# A minibinder against ribosomal RNA small subunit methyltransferase E

The starting design is a 94-residue minibinder that lays helices 2, 3 and 4 against a mostly helical surface of ribosomal RNA small subunit methyltransferase E from Eubacteriales.

Target: MQQVFVNEQPVDGKFNITGQDAHHLTKVVRLRPGERIRVSVADGTNYICEVSDYVDKDLVATIVEGVPSTELPNKIYLFQALPKGDRMETIIEKCVELGAYEIIPVEMKNCIVKLDDKKKKSKVERYQAIAKSAAEQSKRSIIPNIHSVMTFKEAFEYAKEFDVLLLPFESKNGMKDTYDCLSELKAGQSIGVFIGPEGGFAPNEIEMVEDSVKLISLGHRILRTDTAAICSLSMLMLKCEEF

Starting design: GNMSEEAKEKLADKIREIAKTILEKFAKGEDPVDGDTIDEYYEEFPDSEIMGEFLRAAVGIDYKYKRGKEPLTKEEFVEEIKEAAKFALEQVAQ

Here is the predicted structure of the unmutated complex.
């Protein structure tokens, strides 16, 4: 079953699907009246719809029934240090599959890449397109937002009102700290997780946030930044699926 | 919209060029939707809704080919790029 994401609420029980999505469904997939599609609204509401009409280049879909969301009960925000190469694409793909709510690219002191404002904007456009494709492939009920690039300080100011802040780094009690944080999670809490660059967090970055975050361990081996992000989202997703 | 005929022709020419480049790279076994190249296209046309929508479609088609659970065939990749370009060119002409 094909899926489409729309920004607008239905009118009289119908959606008007436009643009490249409508073109793809009509000219490539070649949907016929009576065939069913999944329509996901930006607020996370989902419907099974039936193709009912074509108006000019648009596809009209009539609601058959509402269906449950695939979203986790917790909003998980991934604060991802800008990685080297094309690793950001892999991080987005996998963390969208795992249920990330928003992904925030972050400039940190030890990031290898340096981007000017023009490049930041172009990369976020492409990252957002990847997030859309991953959301479609994984049947998410929303498209996770890729935020504009933040500095580390901006990321902390954005995150400090969240219910839970996690930062994989050196932790006092090793994996016990990780298990304790997971065991204390509750449905509905907002969760931020900070993932450092290849060169790790700088001491002044740790000092800035250490009184607000829970430092956790991801085990005894050195994990690359993309592995750390995926591991962190996986363990959070598994816990949040219990609720 | 209110684009001049010169601006429409420039945009249309670039869409044709991009689609041709994607398909030529694909035929050679090269990365047809290379991230750095896509970033440059976004930078060249930062305010074009039509170009933005076309580029998002191309990224999505490439994603389905490389990483889809039911990946596109080579023939389907080519068809989808051509159809995305055709739609974008129709939008320019309006």
């Amino acid at each position: 079953m094909q899926q489409v994401f729309v920004n607008e609420q239905p009118v009289d029980g119908k959606f008007n699907i436009t643009g490249q999505d409508a073109h793809h469904l009509t000219k490539v997939v070649r949907l016929r009246p009576g065939e069913r599609i999944r329509v996901s609204v930006a607020d996370g509401t989902n419907y099974i719809c039936e193709v009912s009409d074509y108006v000019d280049k648009d596809l009209v879909a009539t609601i058959v029934e509402g269906v449950p969301s695939t979203e986790l009960p917790n909003k998980i925000y991934l604060f991802q240090a800008l990685p080297k190469g094309d690793r950001m694409e892999t991080i987005i793909e996998k963390c969208v599959e795992l249920g990330a709510y928003e992904i925030i690219p972050v400039e940190m002191k030890n990031c290898i890449v340096k981007l000017d404002d023009k490049k930041k904007k172009s990369k976020v456009e492409r990252y957002q397109a990847i997030a859309k494709s991953a959301a479609e492939q994984s049947k998410r009920s929303i498209i996770p937002n890729i935020h504009s690039v933040m500095t580390f300080k901006e990321a902390f100011e954005y995150a400090k009102e969240f219910d839970v802040l996690l930062l994989p780094f050196e932790s006092k009690n090793g994996m016990k700290d990780t298990y304790d944080c997971l065991s204390e999670l509750k449905a509905g809490q907002s969760i931020g997780v900070f993932i450092g660059p290849e060169g790790g967090f700088a001491p002044n970055e740790i000092e800035m946030v250490e009184d607000s975050v829970k430092l956790i361990s991801l085990g005894h081996r050195i994990l690359r930044t993309d592995t750390a992000a995926i591991c962190s989202l996986s363990m959070l997703m598994l816990k949040c699926e219990e609720f | 919209g209110n684009m001049s005929e010169e601006a429409k022709e420039k945009l249309a020419d670039k869409i044709r060029e991009i689609a041709k480049t994607i398909l030529e790279k694909f035929a050679k076994g090269e990365d047809p939707v290379d991230g750095d190249t896509i970033d440059e296209y976004y930078e060249e046309f930062p305010d074009s809704e039509i170009m933005g929508e076309f580029l998002r479609a191309a990224v999505g088609i490439d994603y389905k080919y490389k990483r889809g659970k039911e990946p596109l065939t080579k023939e389907e990749f080519v068809e989808e790029i051509k159809e995305a370009a055709k739609f974008a060119l129709e939008q320019v002409a309006q």

Binder helix 2 meets a basic stretch of the target from K118 to R126. Helix 3 reaches target Q20, E93 and residues from E125 to Q137, while helix 4 sits by target residues G19 to R30 and K57.

Nothing here is measured in a lab: the structures and the effects are both computed predictions. Each step starts from the best design so far, called the reference, and substitutions carry forward only if they improve on it.

## Helices 3 and 4

Step 1 is F87D, replacing a helix 4 ring that rests against target G19, Q20 and H23. The predicted consequence is greatly weakened binding. Aspartate only grazes target G19 and Q20, and binder E53 also loses its hold on that glutamine. A short, charged side chain probably cannot cover the surface that the ring does.

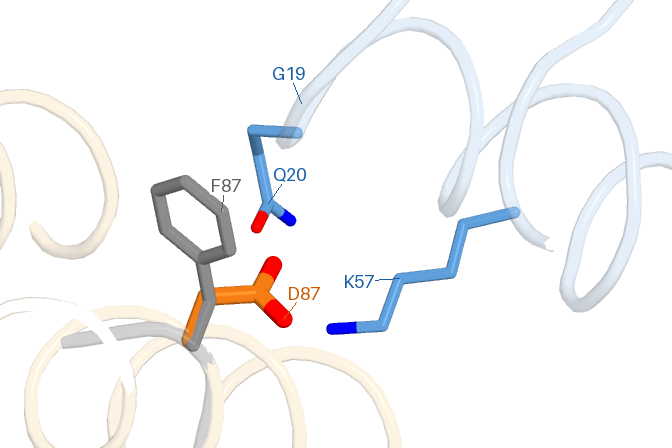
F87D beside target G19, Q20 and K57, with the old binder overlaid on the new pose, the old side chain gray, the new one orange and target residues blue. The close-ups each come from a single predicted structure, whose polar contacts are dashed; some don't hold up in repeat predictions, and the text doesn't count them.

Step 2, K64H, changes a helix 3 lysine that hydrogen-bonds to target H24. Against the reference, predicted binding is about a tie, so K64 stays. The histidine hydrogen-bonds to target E136 and touches Q137, while binder Y63 loses its hydrogen bond to target E93. The gains and losses may simply cancel.

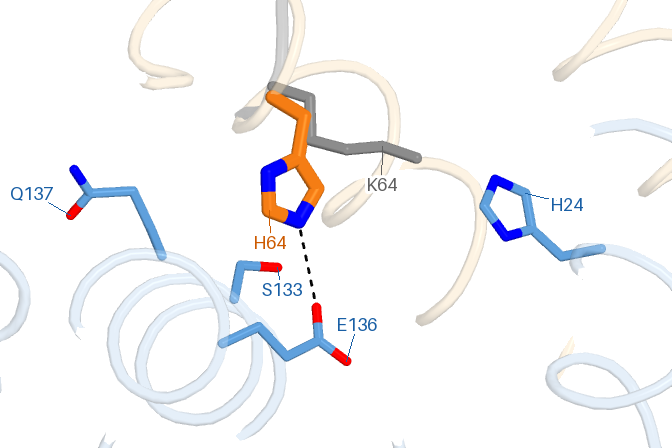
K64H with target H24, S133, E136 and Q137.

Step 3 is R67T/F87Y. Binder R67 forms a salt bridge with target E93, and F87 covers the patch around target Q20. Compared with the reference, the variant shows a loss of predicted affinity. Tyrosine keeps the ring's contacts, but threonine hardly reaches target E93. The missing salt bridge is a plausible cause, though neither substitution is tested alone.

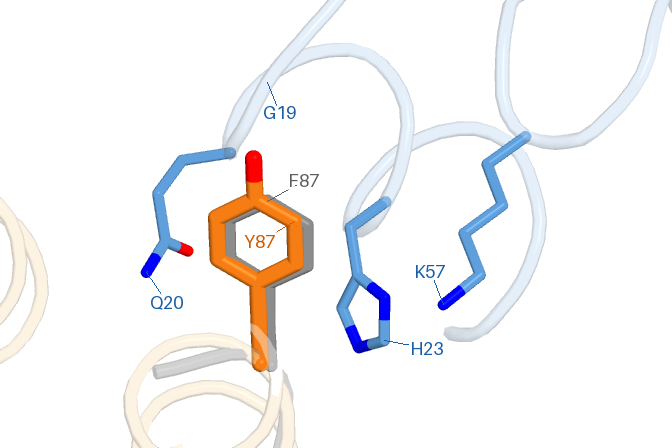
F87Y with target G19, Q20, H23 and K57.

Step 4, G60A, adds a methyl group to a helix 3 glycine that just brushes target S133. It leaves the design a weaker binder in the prediction. Alanine makes the same marginal contact, and binder D36 even gains a salt bridge to target K123, so the contacts do not explain the loss.

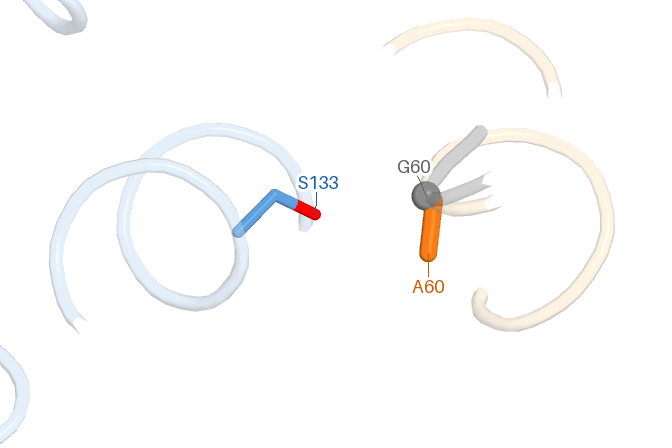
G60A beside target S133.

## Helix 2 and the basic stretch

Step 5 is Y42V, at a tyrosine lying against target S122, E125 and R126. The computed consequence is much weaker binding. Valine reaches only target S122, and binder E43 loses its salt bridge to target K119. A short, branched side chain seems unable to span this site, and valine is also a poor helix former.

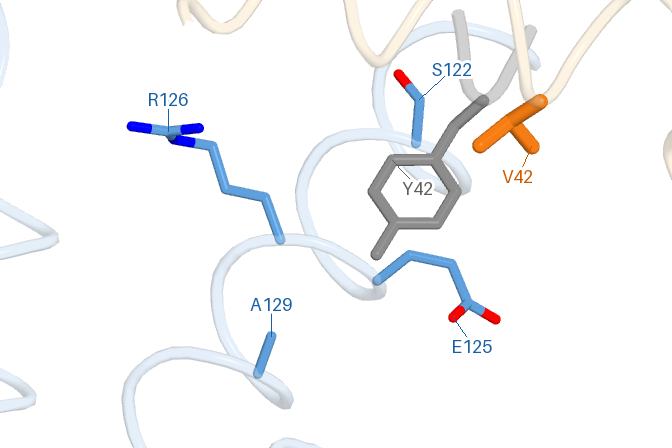
Y42V with target S122, E125, R126 and A129.

Step 6, E43W, replaces a glutamate that touches target K118, pairs with K119 and hydrogen-bonds to S122. In predicted binding, the advantage goes to the reference by a wide margin. Tryptophan retains only the contact with target K118. Its bulk is apparently no substitute for a negative charge among these lysines.

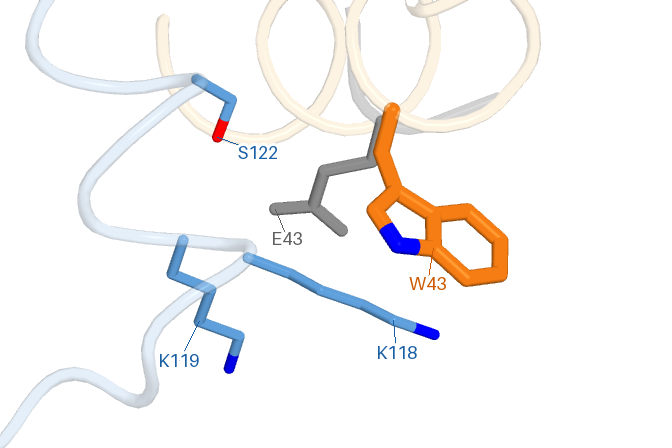
E43W with target K118, K119 and S122.

Step 7 is D39S. The aspartate touches target S122 and forms salt bridges with target K123 and R126. Relative to the reference, modelled affinity drops sharply. Serine hydrogen-bonds to target S122, but the bridges disappear, and binder G35, I38 and Y42 lose contact with target R126. The carboxylate may hold that arginine where its neighbours can use it.

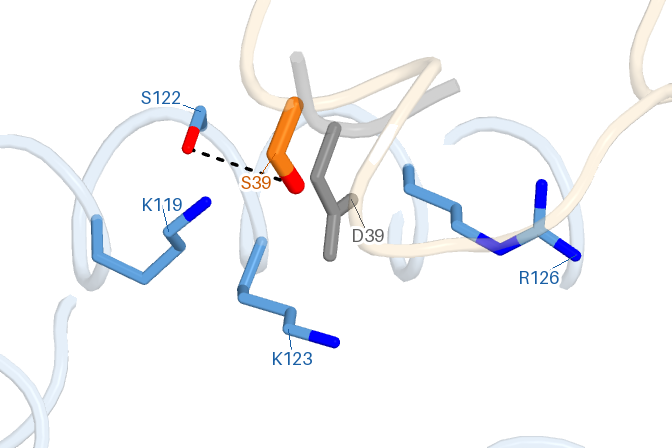
D39S with target K119, S122, K123 and R126.

## Around target Q20

Step 8, F54L, alters a helix 3 residue with only a glancing contact to target Q20. It leaves a far weaker predicted binder. Leucine grazes the same residue, but over on helix 2, binder G35, I38 and D39 lose interactions with target R126. Perhaps F54 supports the arrangement of the binder's helices, which would make the effect indirect.

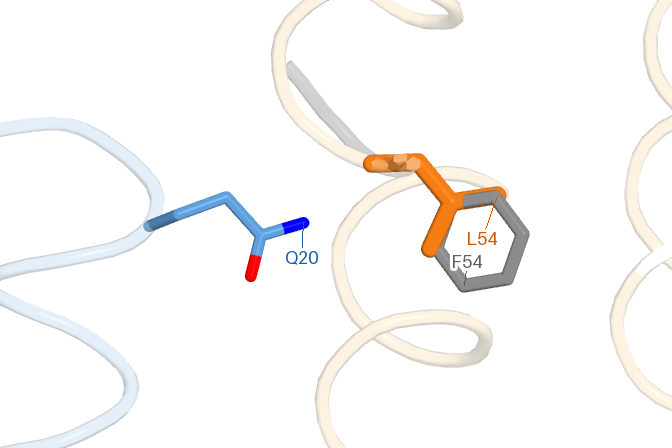
F54L beside target Q20.

Step 9 is V59I/F87E. Binder V59 touches target A129, and F87 lies over target G19, Q20 and H23. The expected consequence is weakened binding. Isoleucine adds contact with target R126, but glutamate gives up most of the ring's packing, and binder E53 again lets go of target Q20. The resemblance to F87D suggests position 87 is responsible, without clearing V59I.

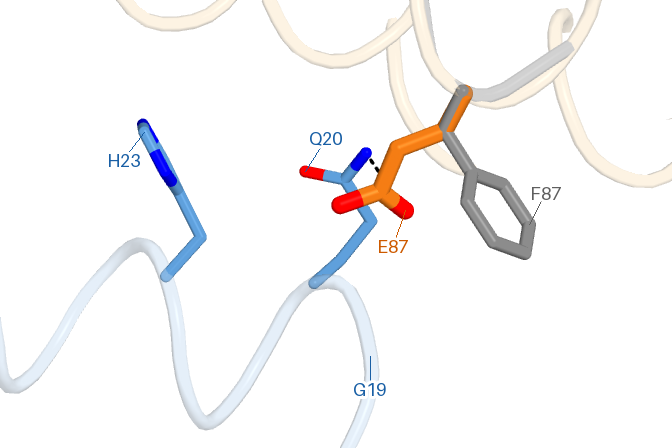
F87E with target G19, Q20 and H23, the old binder overlaid on the new pose.

## Around target S122 and R126

Step 10, Y42D, puts an acid in place of the ring that spans target S122, E125 and R126. The reference has a large advantage in predicted binding. The variant cannot be placed reliably on the target, so its contacts are unknown. Lost packing and repulsion from target E125 are both plausible.

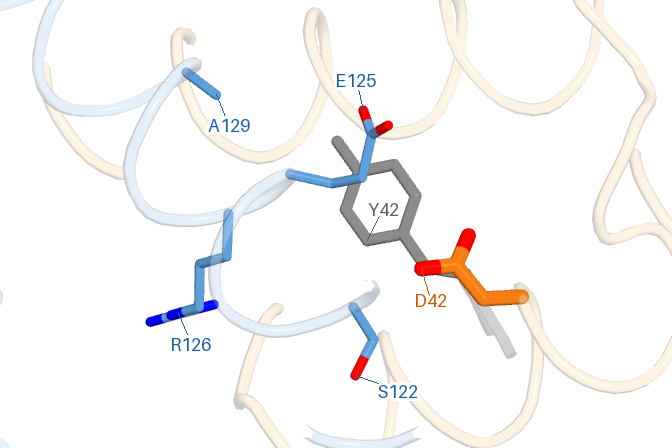
Y42D with target S122, E125, R126 and A129.

Step 11, Y42L/V59Y, changes that same ring along with the valine on target A129. Compared with the reference, the variant shows a large loss of computed affinity. Leucine touches only target S122, while the new tyrosine reaches target E125, R126 and A129. A ring supplied from helix 3 apparently cannot stand in for one at position 42, although the two effects are not separated.

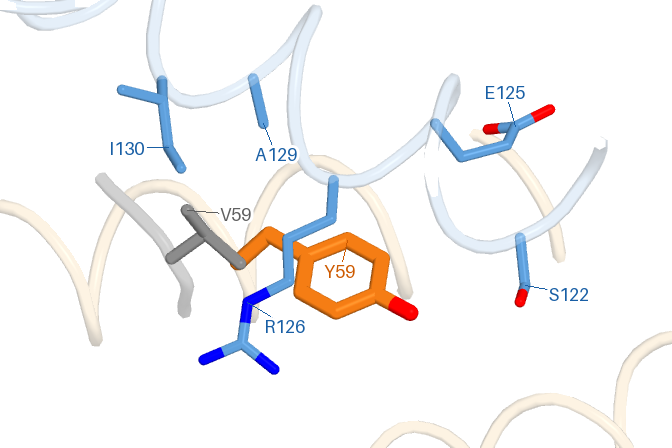
V59Y with target S122, E125, R126, A129 and I130.

Step 12 is D39A, removing the carboxylate that bridges target K123 and R126. This leaves the design a much weaker binder in the prediction. Alanine merely brushes target S122. Since serine fares similarly, the missing charge is the likely common cause.

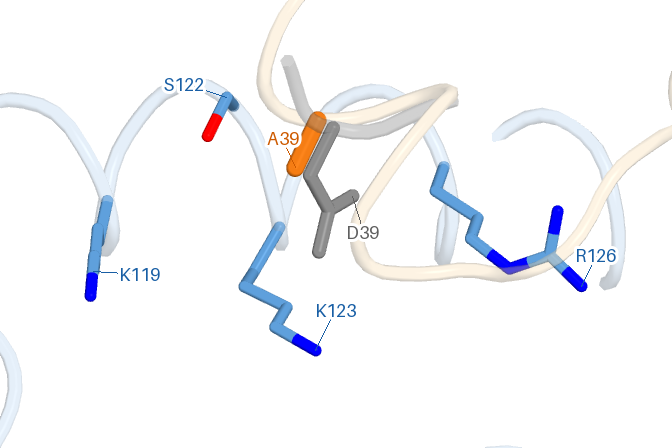
D39A with target K119, S122, K123 and R126.

Step 13, Y42F, removes the hydroxyl from the ring against target S122, E125 and R126. The predicted consequence is strengthened binding, and this variant becomes the reference. Phenylalanine keeps those contacts, while binder E43 gains packing against target K119 and binder V59 against target R126. The ring seems to do the useful work, and it may settle better without a polar group to accommodate.

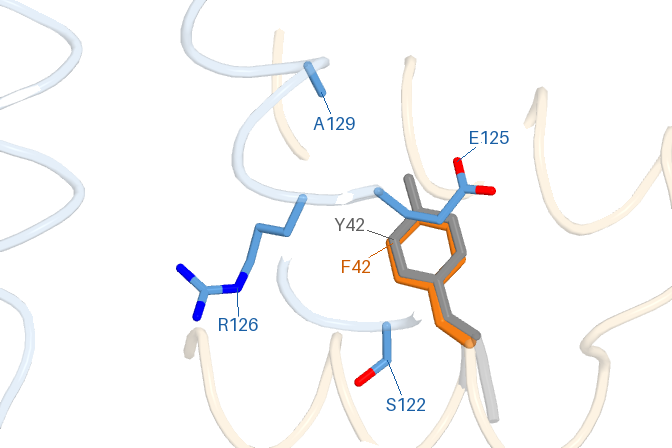
Y42F with target S122, E125, R126 and A129.

## Helix 3 and its flanking helices

Step 14 is I38L/Y63L. Binder I38 touches target R126, while Y63 hydrogen-bonds to target E93 and lies against it and target I130, S133, A134 and Q137. Predicted binding favors the reference. L38 keeps its contact, but L63 retains only target I130 and S133, and binder V59 loses target R126. Reduced coverage at position 63 is a reasonable explanation, though I38L may contribute.

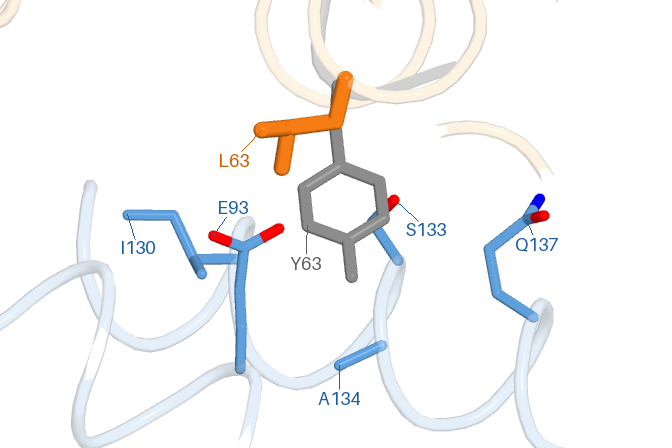
Y63L with target E93, I130, S133, A134 and Q137.

Step 15, F42H, swaps the phenyl ring on target S122, E125 and R126 for an imidazole. Next to the reference, the variant loses modelled affinity. Histidine keeps the first two contacts but misses the arginine, suggesting that a smaller, more polar ring covers this site less well.

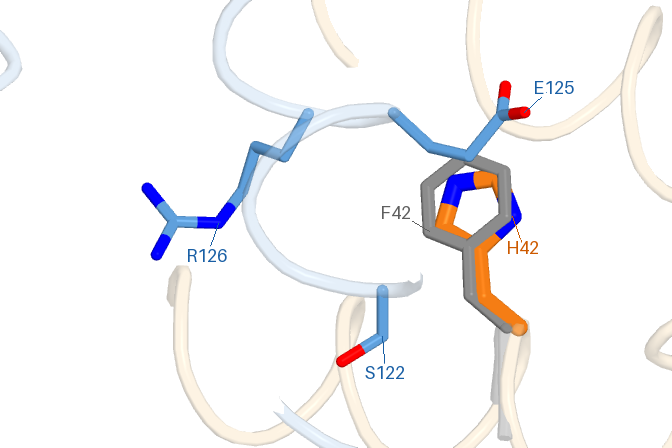
F42H with target S122, E125 and R126.

Step 16 is A57T/Y63F. Binder A57 touches target Q20, and Y63 covers the patch around target I130 while hydrogen-bonding to target E93. The pair leaves a stronger predicted binder, and both join Y42F in the reference. Threonine still touches target Q20. Phenylalanine keeps target E93, I130, S133 and A134, giving up the hydrogen bond and target Q137. The hydroxyl thus looks dispensable, but the contacts do not explain the gain or show which substitution supplies it.

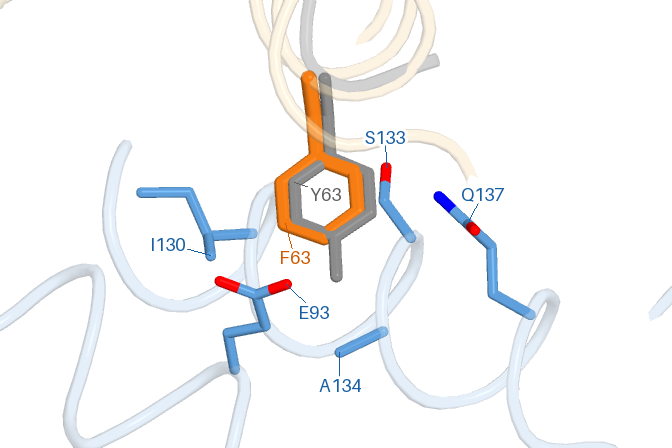
Y63F with target E93, I130, S133, A134 and Q137.

Step 17, F42H/E90Q, changes the ring on target S122, E125 and R126 and the helix 4 glutamate paired with target K57. The computed consequence is weakened binding. Histidine again misses target R126, and glutamine only skims target H23 and K57. F42H was already unfavorable alone, so any added cost of losing the salt bridge is uncertain.

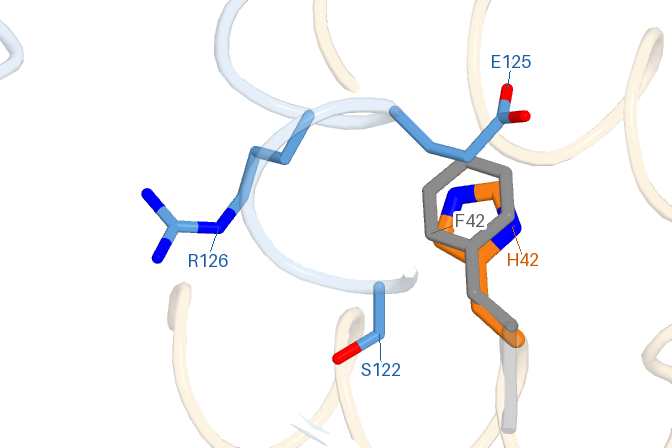
F42H, from the F42H/E90Q pair, with target S122, E125 and R126.

Step 18 is V59L/A84T. Binder V59 touches target R126 and A129, and A84 makes a backbone hydrogen bond to target Q20. The advantage in predicted binding goes to the reference. Leucine keeps the valine's contacts, but T84 loses the hydrogen bond, and binder E80 loses its own to target H24. Threonine may nudge helix 4 out of place, though V59L could share the blame.

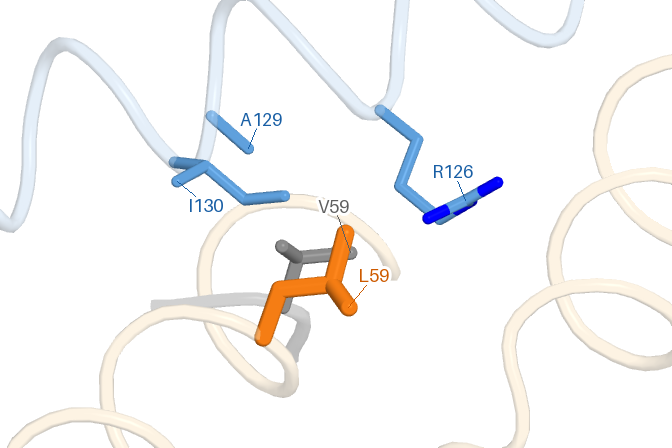
V59L with target R126, A129 and I130.

## What this target wants

The best design overall is Y42F/A57T/Y63F, which has a confidently modelled interface and is predicted to bind better than the start.

Final design: GNMSEEAKEKLADKIREIAKTILEKFAKGEDPVDGDTIDEYFEEFPDSEIMGEFLRTAVGIDFKYKRGKEPLTKEEFVEEIKEAAKFALEQVAQ

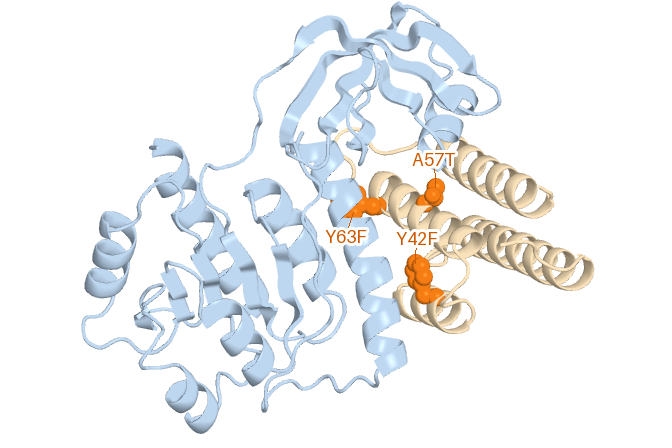
The whole final complex, with the target pale blue, the binder pale orange and the side chains of Y42F, A57T and Y63F as orange spheres.

The predictions favor acids at binder positions 39 and 43, facing target K119, K123 and R126, with a nonpolar aromatic ring at 42, where phenylalanine is the best residue tried. They also favor a ring at 87 over target G19, Q20 and H23, and keeping binder F54 and G60 despite their slight contact. Support for a ring at 63, threonine at 57, valine at 59, alanine at 84 and the salt bridges from binder R67 and E90 is less direct, because it comes from paired substitutions.

On these predictions, the things to avoid are removing the charge at 39 or 43, putting a smaller or more polar side chain at 42, and placing an acid at 87.